# Designing a nanobody against a DinB-like domain protein

A charged, largely helical surface poses a chemical problem: water already satisfies its polar groups, so a binder must replace the interactions it displaces. The target here, a DinB-like domain-containing protein from the Bacteroidota/Chlorobiota group, presented such a site, with a few aliphatic side chains among carboxylates and lysines.

Target sequence: MKKISVLTLLLISIQSFSQEKNYFFEIEDFQDNYSENAVVSRFLHSVGFRYYWATEGLNENDLKYKPSDTGISTRATLEHIYTLAIIINSGIKDIKVERSESYPELSYKELRENTLKLTKESIDLILKYSEDDFNSSKVRFGDQGYDFYNLFHGPISDSLYHIGQVVSYRRSSGNPIPRGVNHFLGKKM

Starting nanobody: QVQLVESGGALVQPGGSLRLSCAASGFTISNHRMRWYRQAPGKEREWVATIEVDPSYTAYEDSVKGRFTISRDDARNTVYLQMNSLKPEDTAVYYCAKRFYDKSLGRSETSWGQGTQVTVSS

A model of the two together, with the target as the first chain:
Amino acid sequence: MKKISVLTLLLISIQSFSQEKNYFFEIEDFQDNYSENAVVSRFLHSVGFRYYWATEGLNENDLKYKPSDTGISTRATLEHIYTLAIIINSGIKDIKVERSESYPELSYKELRENTLKLTKESIDLILKYSEDDFNSSKVRFGDQGYDFYNLFHGPISDSLYHIGQVVSYRRSSGNPIPRGVNHFLGKKM
Amino acid sequence: QVQLVESGGALVQPGGSLRLSCAASGFTISNHRMRWYRQAPGKEREWVATIEVDPSYTAYEDSVKGRFTISRDDARNTVYLQMNSLKPEDTAVYYCAKRFYDKSLGRSETSWGQGTQVTVSS
């Protein structure tokens, strides 16, 4: 008669729990429902997916790489993308933007984790946005409030631009993104 | 008609606690983010806290973080503000608020309640 130990079952459970994929590892298949919520959340998911793979496996040589004497480093580009994620998230929350000029206290891993976390929260909020939320939320810099649509051509589009820079910089620093990242389908193949 | 009715304001000593309620009528809060504001004597009305449709997402003004907790009971159509470790600086009229877009005016507006007075003094 075989006995399965409680320790063996516990180890299996721990192992299964620790292997869950990151939300941005891929973009799940889309439920066909054309709404403002669906469109905006899909763009944010694309930002998160592209960022996740653009920043996966960066080393110190990558982080200090600069495209020119007047260019900014890959690390500084990640800090800028993090600032854009803060602006996006703050606009969606309809609160004042709070940001620093730099984040020297954050490790690359912390910077990456914080950026992905803000992007996930932004998606979750947009999925529950009402028509009134879309029409009344402002992007707030100090006392100045800008209409919500400025997020689209502003920090959302700017994030994609800078993520593309990181992908290019990685080729130049000798550590290109992993093979099998299919940006059209939002899949890791 | 959209109505927001705040209650629970009182006089409390520093370090005390108070729970404010905001009863909504004329709409259901279940699909709306809800907010608390406050206005101290001689000051502008300032944002205090927000709770999203998903109540696990909240935001707080820096001076109240860790002391105030916003919550919602969608079944009762009510929003709450639990205020702990109250300070004299928290003395204000507290307002529940909902922002909306007014199509006839072509701009965003805010629905306010009448407010409830919180006074923190020894």
């Amino acid at each position: 008669m075989k006995k399965i130990s409680v320790l063996t079952l516990l180890l299996i459970s721990i192992q299964s729990f620790s292997q869950e994929k990151n939300y941005f590892f891929e973009i799940e298949d889309f439920q066909d429902n054309y709404s403002e919520n669906a469109v905006v959340s899909r763009f944010l998911h694309s930002v998160g997916f592209r960022y996740y793979w653009a920043t996966e496996g960066l080393n110190e040589n990558d982080l200090k790489y600069k495209p020119s004497d007047t260019g900014i480093s890959t690390r500084a580009t990640l800090e800028h993308i993090y600032t854009l994620a803060i602006i996006i998230n703050s606009g969606i929350k309809d609160i004042k933007v709070e940001r620093s000029e730099s984040y020297p206290e954050l490790s690359y891993k912390e910077l990456r984790e914080n950026t992905l976390k803000l992007t996930k929260e932004s998606i979750d909020l947009i999925l529950k946005y009402s028509e009134d939320d879309f029409n009344s939320s402002k992007v707030r810099f100090g006392d100045q409030g800008y209409d919500f649509y400025n997020l689209f051509h502003g920090p959302i589009s700017d994030s994609l631009y800078h993520i593309g820079q990181v992908v290019s910089y990685r080729r130049s620093s000798g550590n290109p993104i992993p093979r099998g990242v299919n940006h059209f389908l939002g899949k890791k193949m | 008609q959209v109505q927001l009715v705040e209650s629970g304001g009182a006089l409390v000593q520093p370090g005390g606690s108070l729970r404010l309620s905001c009863a909504a009528s004329g709409f259901t809060i279940s699909n709306h983010r809800m907010r608390w504001y406050r206005q101290a004597p001689g000051k502008e009305r300032e944002w205090v806290a927000t709770i999203e449709v998903d109540p696990s997402y909240t935001a707080y003004e820096d001076s109240v973080k860790g002391r105030f907790t916003i919550s919602r009971d969608d079944a009762r159509n009510t929003v709450y503000l639990q205020m702990n470790s109250l300070k004299p600086e928290d003395t204000a009229v507290y307002y529940c608020a909902k922002r909306f877009y007014d199509k006839s005016l072509g701009r965003s507006e805010t629905s306010w309640g009448q407010g409830t007075q919180v006074t923190v003094s020894s």

Numbering runs sequentially along each chain and follows no antibody scheme. Every structure and effect described here came from computational prediction, and none was measured.

## 1. Glu52Met

Glu52, in the binder's CDR2, rested against target Leu125. As for Glu52Met, the binder was predicted to end up binding far worse than the starting design. No reliable pose emerged, so contacts could not explain why a nonpolar side chain fared badly beside a leucine.

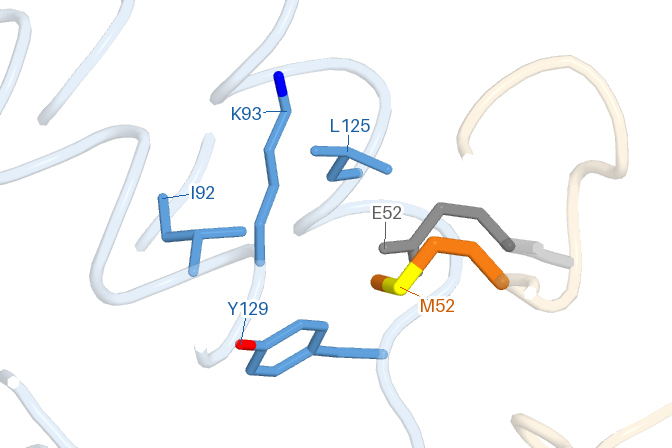
Glu52Met, with the old side chain gray, the new one orange, and target Ile92, Lys93, Leu125 and Tyr129 blue. These views use one predicted model apiece and draw its polar contacts as dashes; a bond that most other predictions lack is treated as absent in the text.

## 2. Asn31Asp, Arg33Met and Val53Ala

In CDR1, Asn31 grazed target Ser130, while Arg33 hydrogen-bonded to the target's Ile92 backbone and Ser137 and lay against its Lys93 and Asp133. Val53 in CDR2 contacted target Lys128. What this variant did to predicted binding was reduce it sharply. The binder could not be placed with confidence, and the combination could not single out a cause.

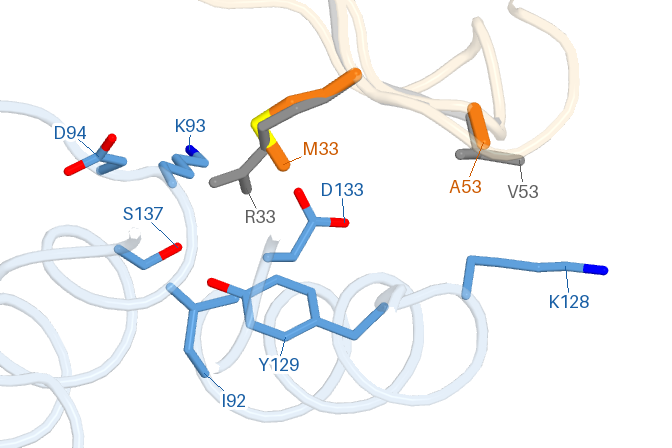
Arg33Met and Val53Ala, laid onto the earlier pose, with target Ile92, Lys93, Asp94, Lys128, Tyr129, Asp133 and Ser137.

## 3. Arg33Met

Here Arg33, with its hydrogen bonds to target Ile92 and Ser137, was replaced alone. In this variant, modelled recognition of the target was far poorer, and the starting design remained the current lead. No dependable pose was found, plausibly because methionine lacks arginine's charge and hydrogen-bond donors.

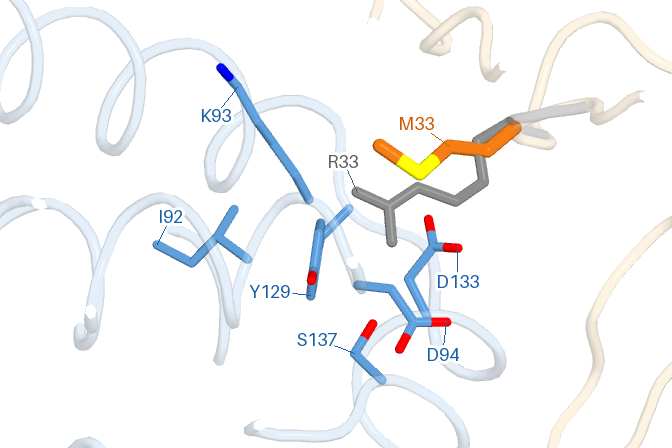
Arg33Met, laid onto the earlier pose, with target Ile92, Lys93, Asp94, Tyr129, Asp133 and Ser137.

## 4. Ser56Arg and Ser108Ala

Ser56 in CDR2 had no steady partner. Ser108 in CDR3 hydrogen-bonded to the target's Asn135 backbone and touched its Ser136. With this pair, the binder ended up with better predicted binding, and both mutations were carried forward.

Arg56 formed a salt bridge with target Asp124, while Ala108 lost the hydrogen bond but stayed against target Ser136. The new charge pair was a plausible source of the gain, although neither mutation was tested alone.

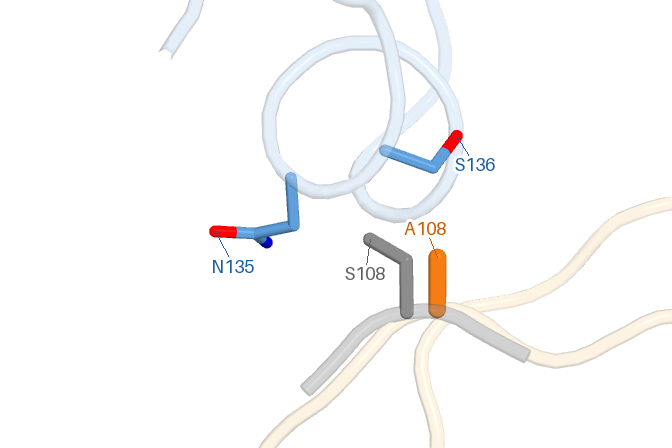
Ser108Ala beside target Asn135 and Ser136.

## 5. Arg33Met

In the new lead, Arg33 retained its hydrogen bonds and formed a salt bridge with target Asp133. What Arg33Met did to computed binding was again to reduce it greatly. The pose became uncertain, suggesting that the added CDR2 salt bridge could not compensate for losing this arginine.

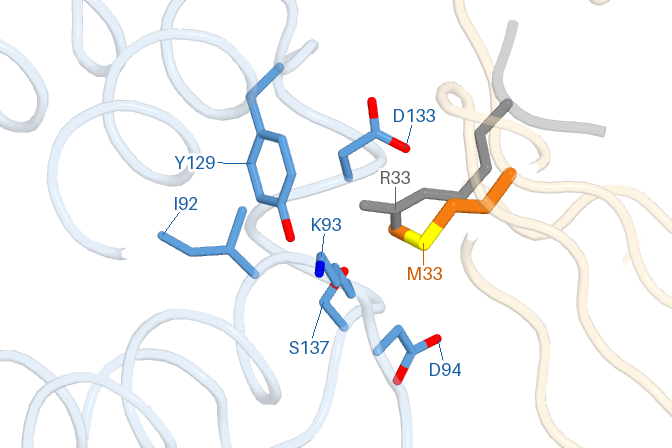
Arg33Met among target Ile92, Lys93, Asp94, Tyr129, Asp133 and Ser137.

## 6. Arg99Lys

Arg99 in CDR3 paired with target Asp94 but also sat near the like charge of target Arg140. In the Arg99Lys variant, predicted recognition was better, and it became the current lead.

Lys99 kept the salt bridge and added contact with target Ser136, although target Arg140 remained close. The smaller charged group may have fitted this mixed neighbourhood more easily.

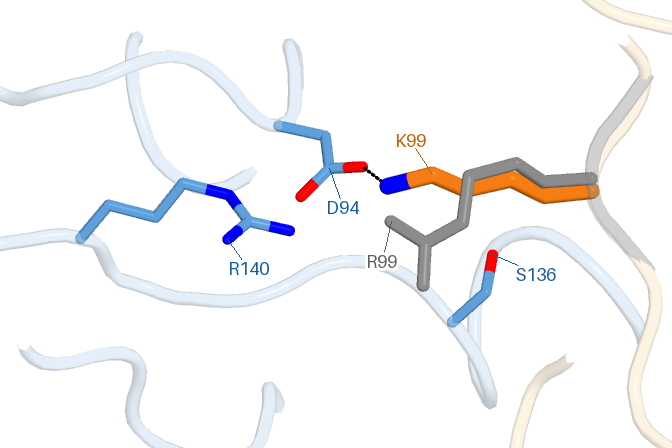
Arg99Lys with target Asp94, Ser136 and Arg140.

## 7. Glu52Met and Phe100Tyr

Glu52 lay against target Leu125, and Phe100 in CDR3 only brushed target Asp132. As for these mutations, the binder was predicted to bind about as well as before, and neither was kept.

Met52 touched target Lys93 and Leu125. Binder Arg33 exchanged its contact with target Lys93 for packing and a salt bridge with target Asp133, while binder Lys99 left target Ser136. Gains and losses may have cancelled. The contrast with variant 1 suggested that methionine's effect depended on the surrounding sequence.

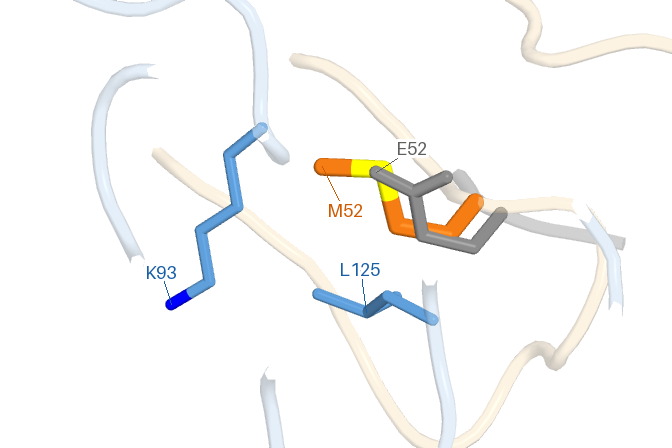
Glu52Met with target Lys93 and Leu125.

## 8. Asn31Ser and Phe100Tyr

Asn31 and Phe100 made only glancing contact with target Ser130 and Asp132, respectively. What this variant did to expected binding was essentially nothing, so the current lead stayed. Both replacements touched the same partners just as lightly, consistent with peripheral positions.

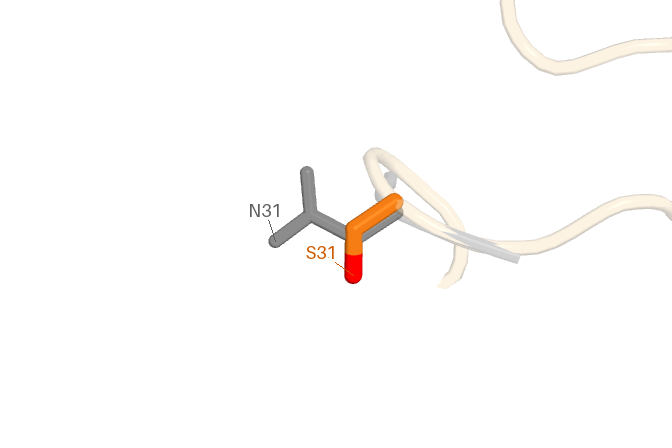
Asn31Ser, with no target residue close enough to be drawn.

## 9. His32Asn, Glu52Met and Val53Ala

His32 in CDR1 grazed target Asp132, while Glu52 and Val53 rested on target Leu125 and Lys128. In this variant, modelled recognition was intact but no better, and the lead was unchanged.

Asn32 had no steady partner, and Ala53 scarcely reached target Lys128. Binder Met52, Arg33 and Lys99 behaved as in variant 7. Valine's packing therefore seemed dispensable in this setting.

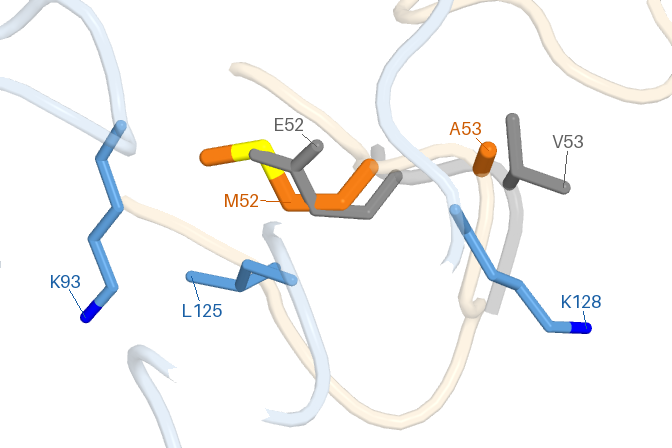
Glu52Met and Val53Ala with target Lys93, Leu125 and Lys128.

## 10. Ile29Val, His32Asn and Glu52Met

Ile29 in CDR1 made no lasting target contact, His32 brushed target Asp132, and Glu52 touched target Leu125. With these three mutations, the binder ended up binding better in the prediction, and all were carried forward.

Neither Val29 nor Asn32 held a steady contact, while Met52 lay against target Lys93 and Leu125. Binder Arg33 again traded target Lys93 for Asp133, but now also hydrogen-bonded to target Tyr129, and binder Lys99 kept its packing. Compared with variant 9, this design had Val29 and retained Val53. Either might have helped, perhaps by adjusting how the loops sat.

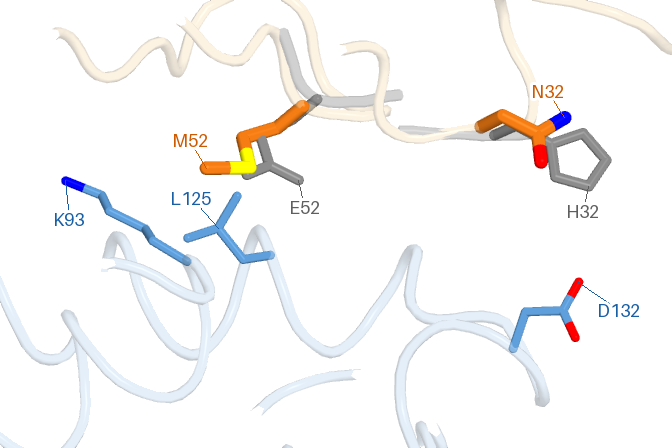
Glu52Met and His32Asn with target Lys93, Leu125 and Asp132.

## 11. Tyr101Asn

Tyr101 in CDR3 made a backbone hydrogen bond to target Asp132 and leaned on target Asn135. What Tyr101Asn did to predicted binding, relative to the current lead, was reduce it severely.

Asn101 kept both contacts, although binder Arg33 lost its bond to target Tyr129. The contacts hardly explained so large a drop; the aromatic ring may have covered more surface or supported the loop.

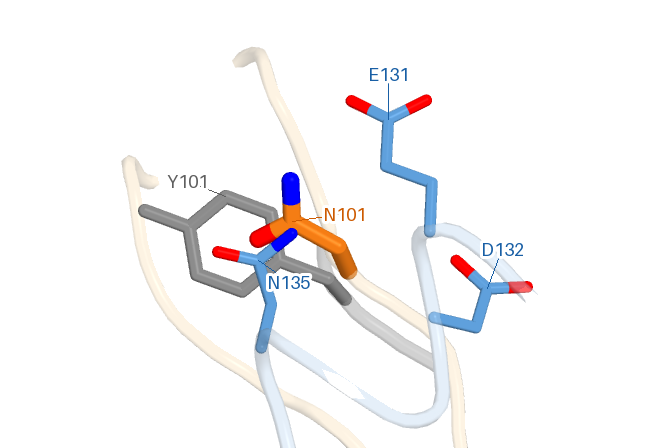
Tyr101Asn with target Glu131, Asp132 and Asn135.

## 12. Arg33Met and Arg56Ser

Arg33 engaged target Ile92, Tyr129, Asp133 and Ser137, and Arg56 paired with target Asp124. In this variant, computed recognition was far poorer.

Met33 merely touched target Asp133, and Ser56 had no steady partner. A salt bridge gained between binder Lys98 and target Asp132 apparently could not offset the lost polar interactions.

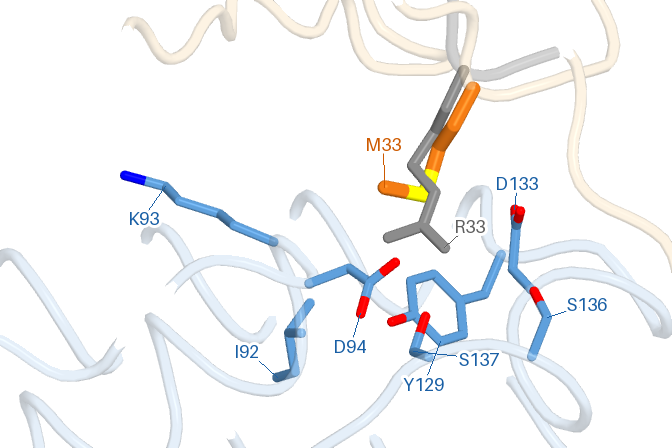
Arg33Met with target Ile92, Lys93, Asp94, Tyr129, Asp133, Ser136 and Ser137.

## 13. Arg33Leu

Leucine replaced Arg33, which linked target Ile92, Tyr129, Asp133 and Ser137. As for this mutation, the binder was expected to bind far worse. It had no reliable pose, probably because leucine, like methionine, could not satisfy these polar partners.

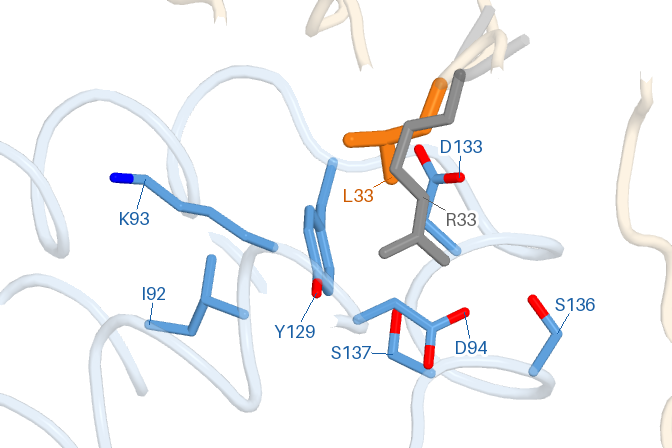
Arg33Leu with target Ile92, Lys93, Asp94, Tyr129, Asp133, Ser136 and Ser137.

## 14. Arg35Phe and Tyr57Phe

Arg35 in CDR1 formed a salt bridge with target Asp94. Tyr57 in CDR2 lay across the target's helical Glu121, Asp124 and Leu125, hydrogen-bonding to the aspartate. What this variant did to modelled binding was reduce it.

The pose shifted, leaving Phe35 grazing target Lys93 and Phe57 against target Lys128. Binder Arg56 lost its salt bridge, while framework Glu44 gained one with target Lys96 but approached the like charge of target Asp143. The removed charge, the removed hydroxyl or both may have helped orient the binder.

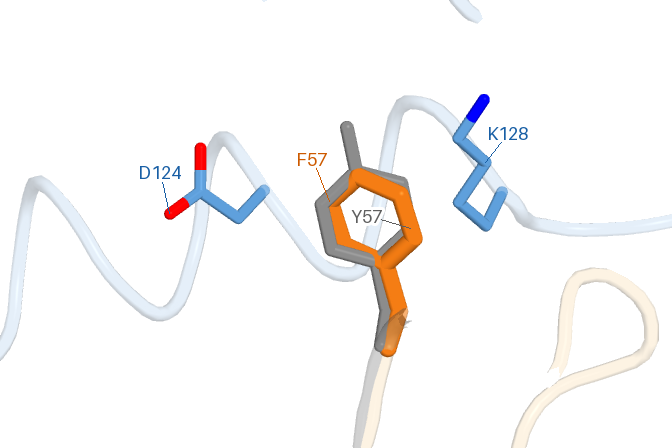
Tyr57Phe, with the old binder laid onto the new pose, beside target Asp124 and Lys128.

## 15. Arg33Lys, Arg56Tyr and Tyr57Arg

Arg33 held its polar network around target Asp133, while Arg56 and Tyr57 both engaged target Asp124. In this variant, predicted recognition was far poorer. No trustworthy pose remained. Lysine may have been unable to reproduce arginine's spread of hydrogen bonds, but the CDR2 mutations could also have been responsible.

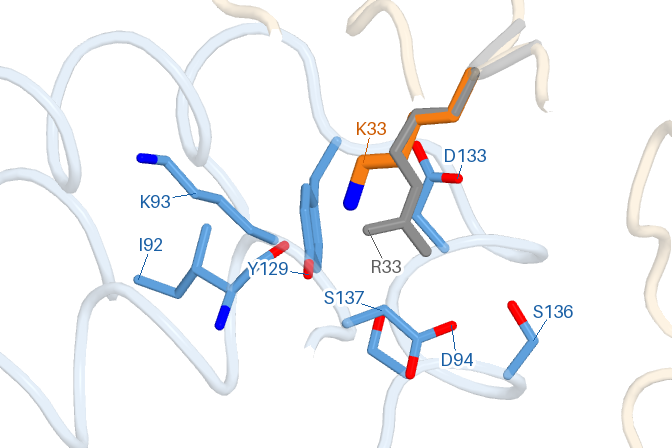
Arg33Lys, laid onto the earlier pose, with target Ile92, Lys93, Asp94, Tyr129, Asp133, Ser136 and Ser137.

## What this target wants from a binder

The best design was variant 10, carrying Ile29Val, His32Asn, Glu52Met, Ser56Arg, Arg99Lys and Ser108Ala. Its interface was modelled with confidence, and its predicted binding was far better than at the start.

Final nanobody: QVQLVESGGALVQPGGSLRLSCAASGFTVSNNRMRWYRQAPGKEREWVATIMVDPRYTAYEDSVKGRFTISRDDARNTVYLQMNSLKPEDTAVYYCAKKFYDKSLGRAETSWGQGTQVTVSS

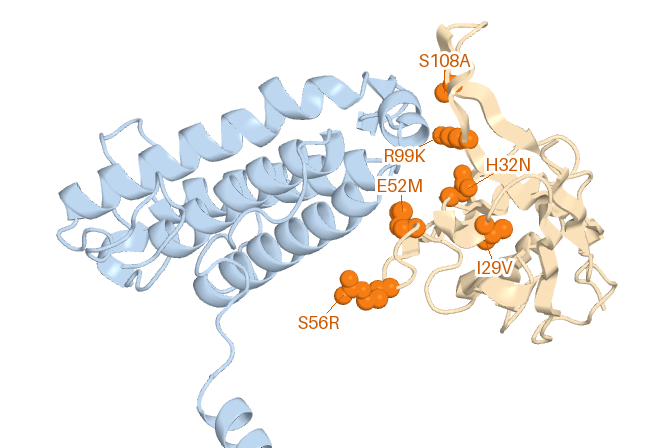
The final complex, with the target pale blue, the binder pale orange and side chains that differ from the start as orange spheres.

Above all, the predictions favored arginine at binder position 33, where it joined the target's Ile92 backbone, Tyr129, Asp133 and Ser137. They also favored designs with positive charges facing carboxylates: Arg35 and Lys99 at target Asp94, and Arg56 at target Asp124. Tyrosine was preferred to asparagine at binder position 101, and the best design kept Tyr57 across the target helix. Binder Met52 suited only some sequence backgrounds, whereas positions 31 and 100 tolerated conservative changes.

The predictions argued against a nonpolar residue at binder position 33, against losing the ring at 101, and against removing the polar groups at 35 and 57 together.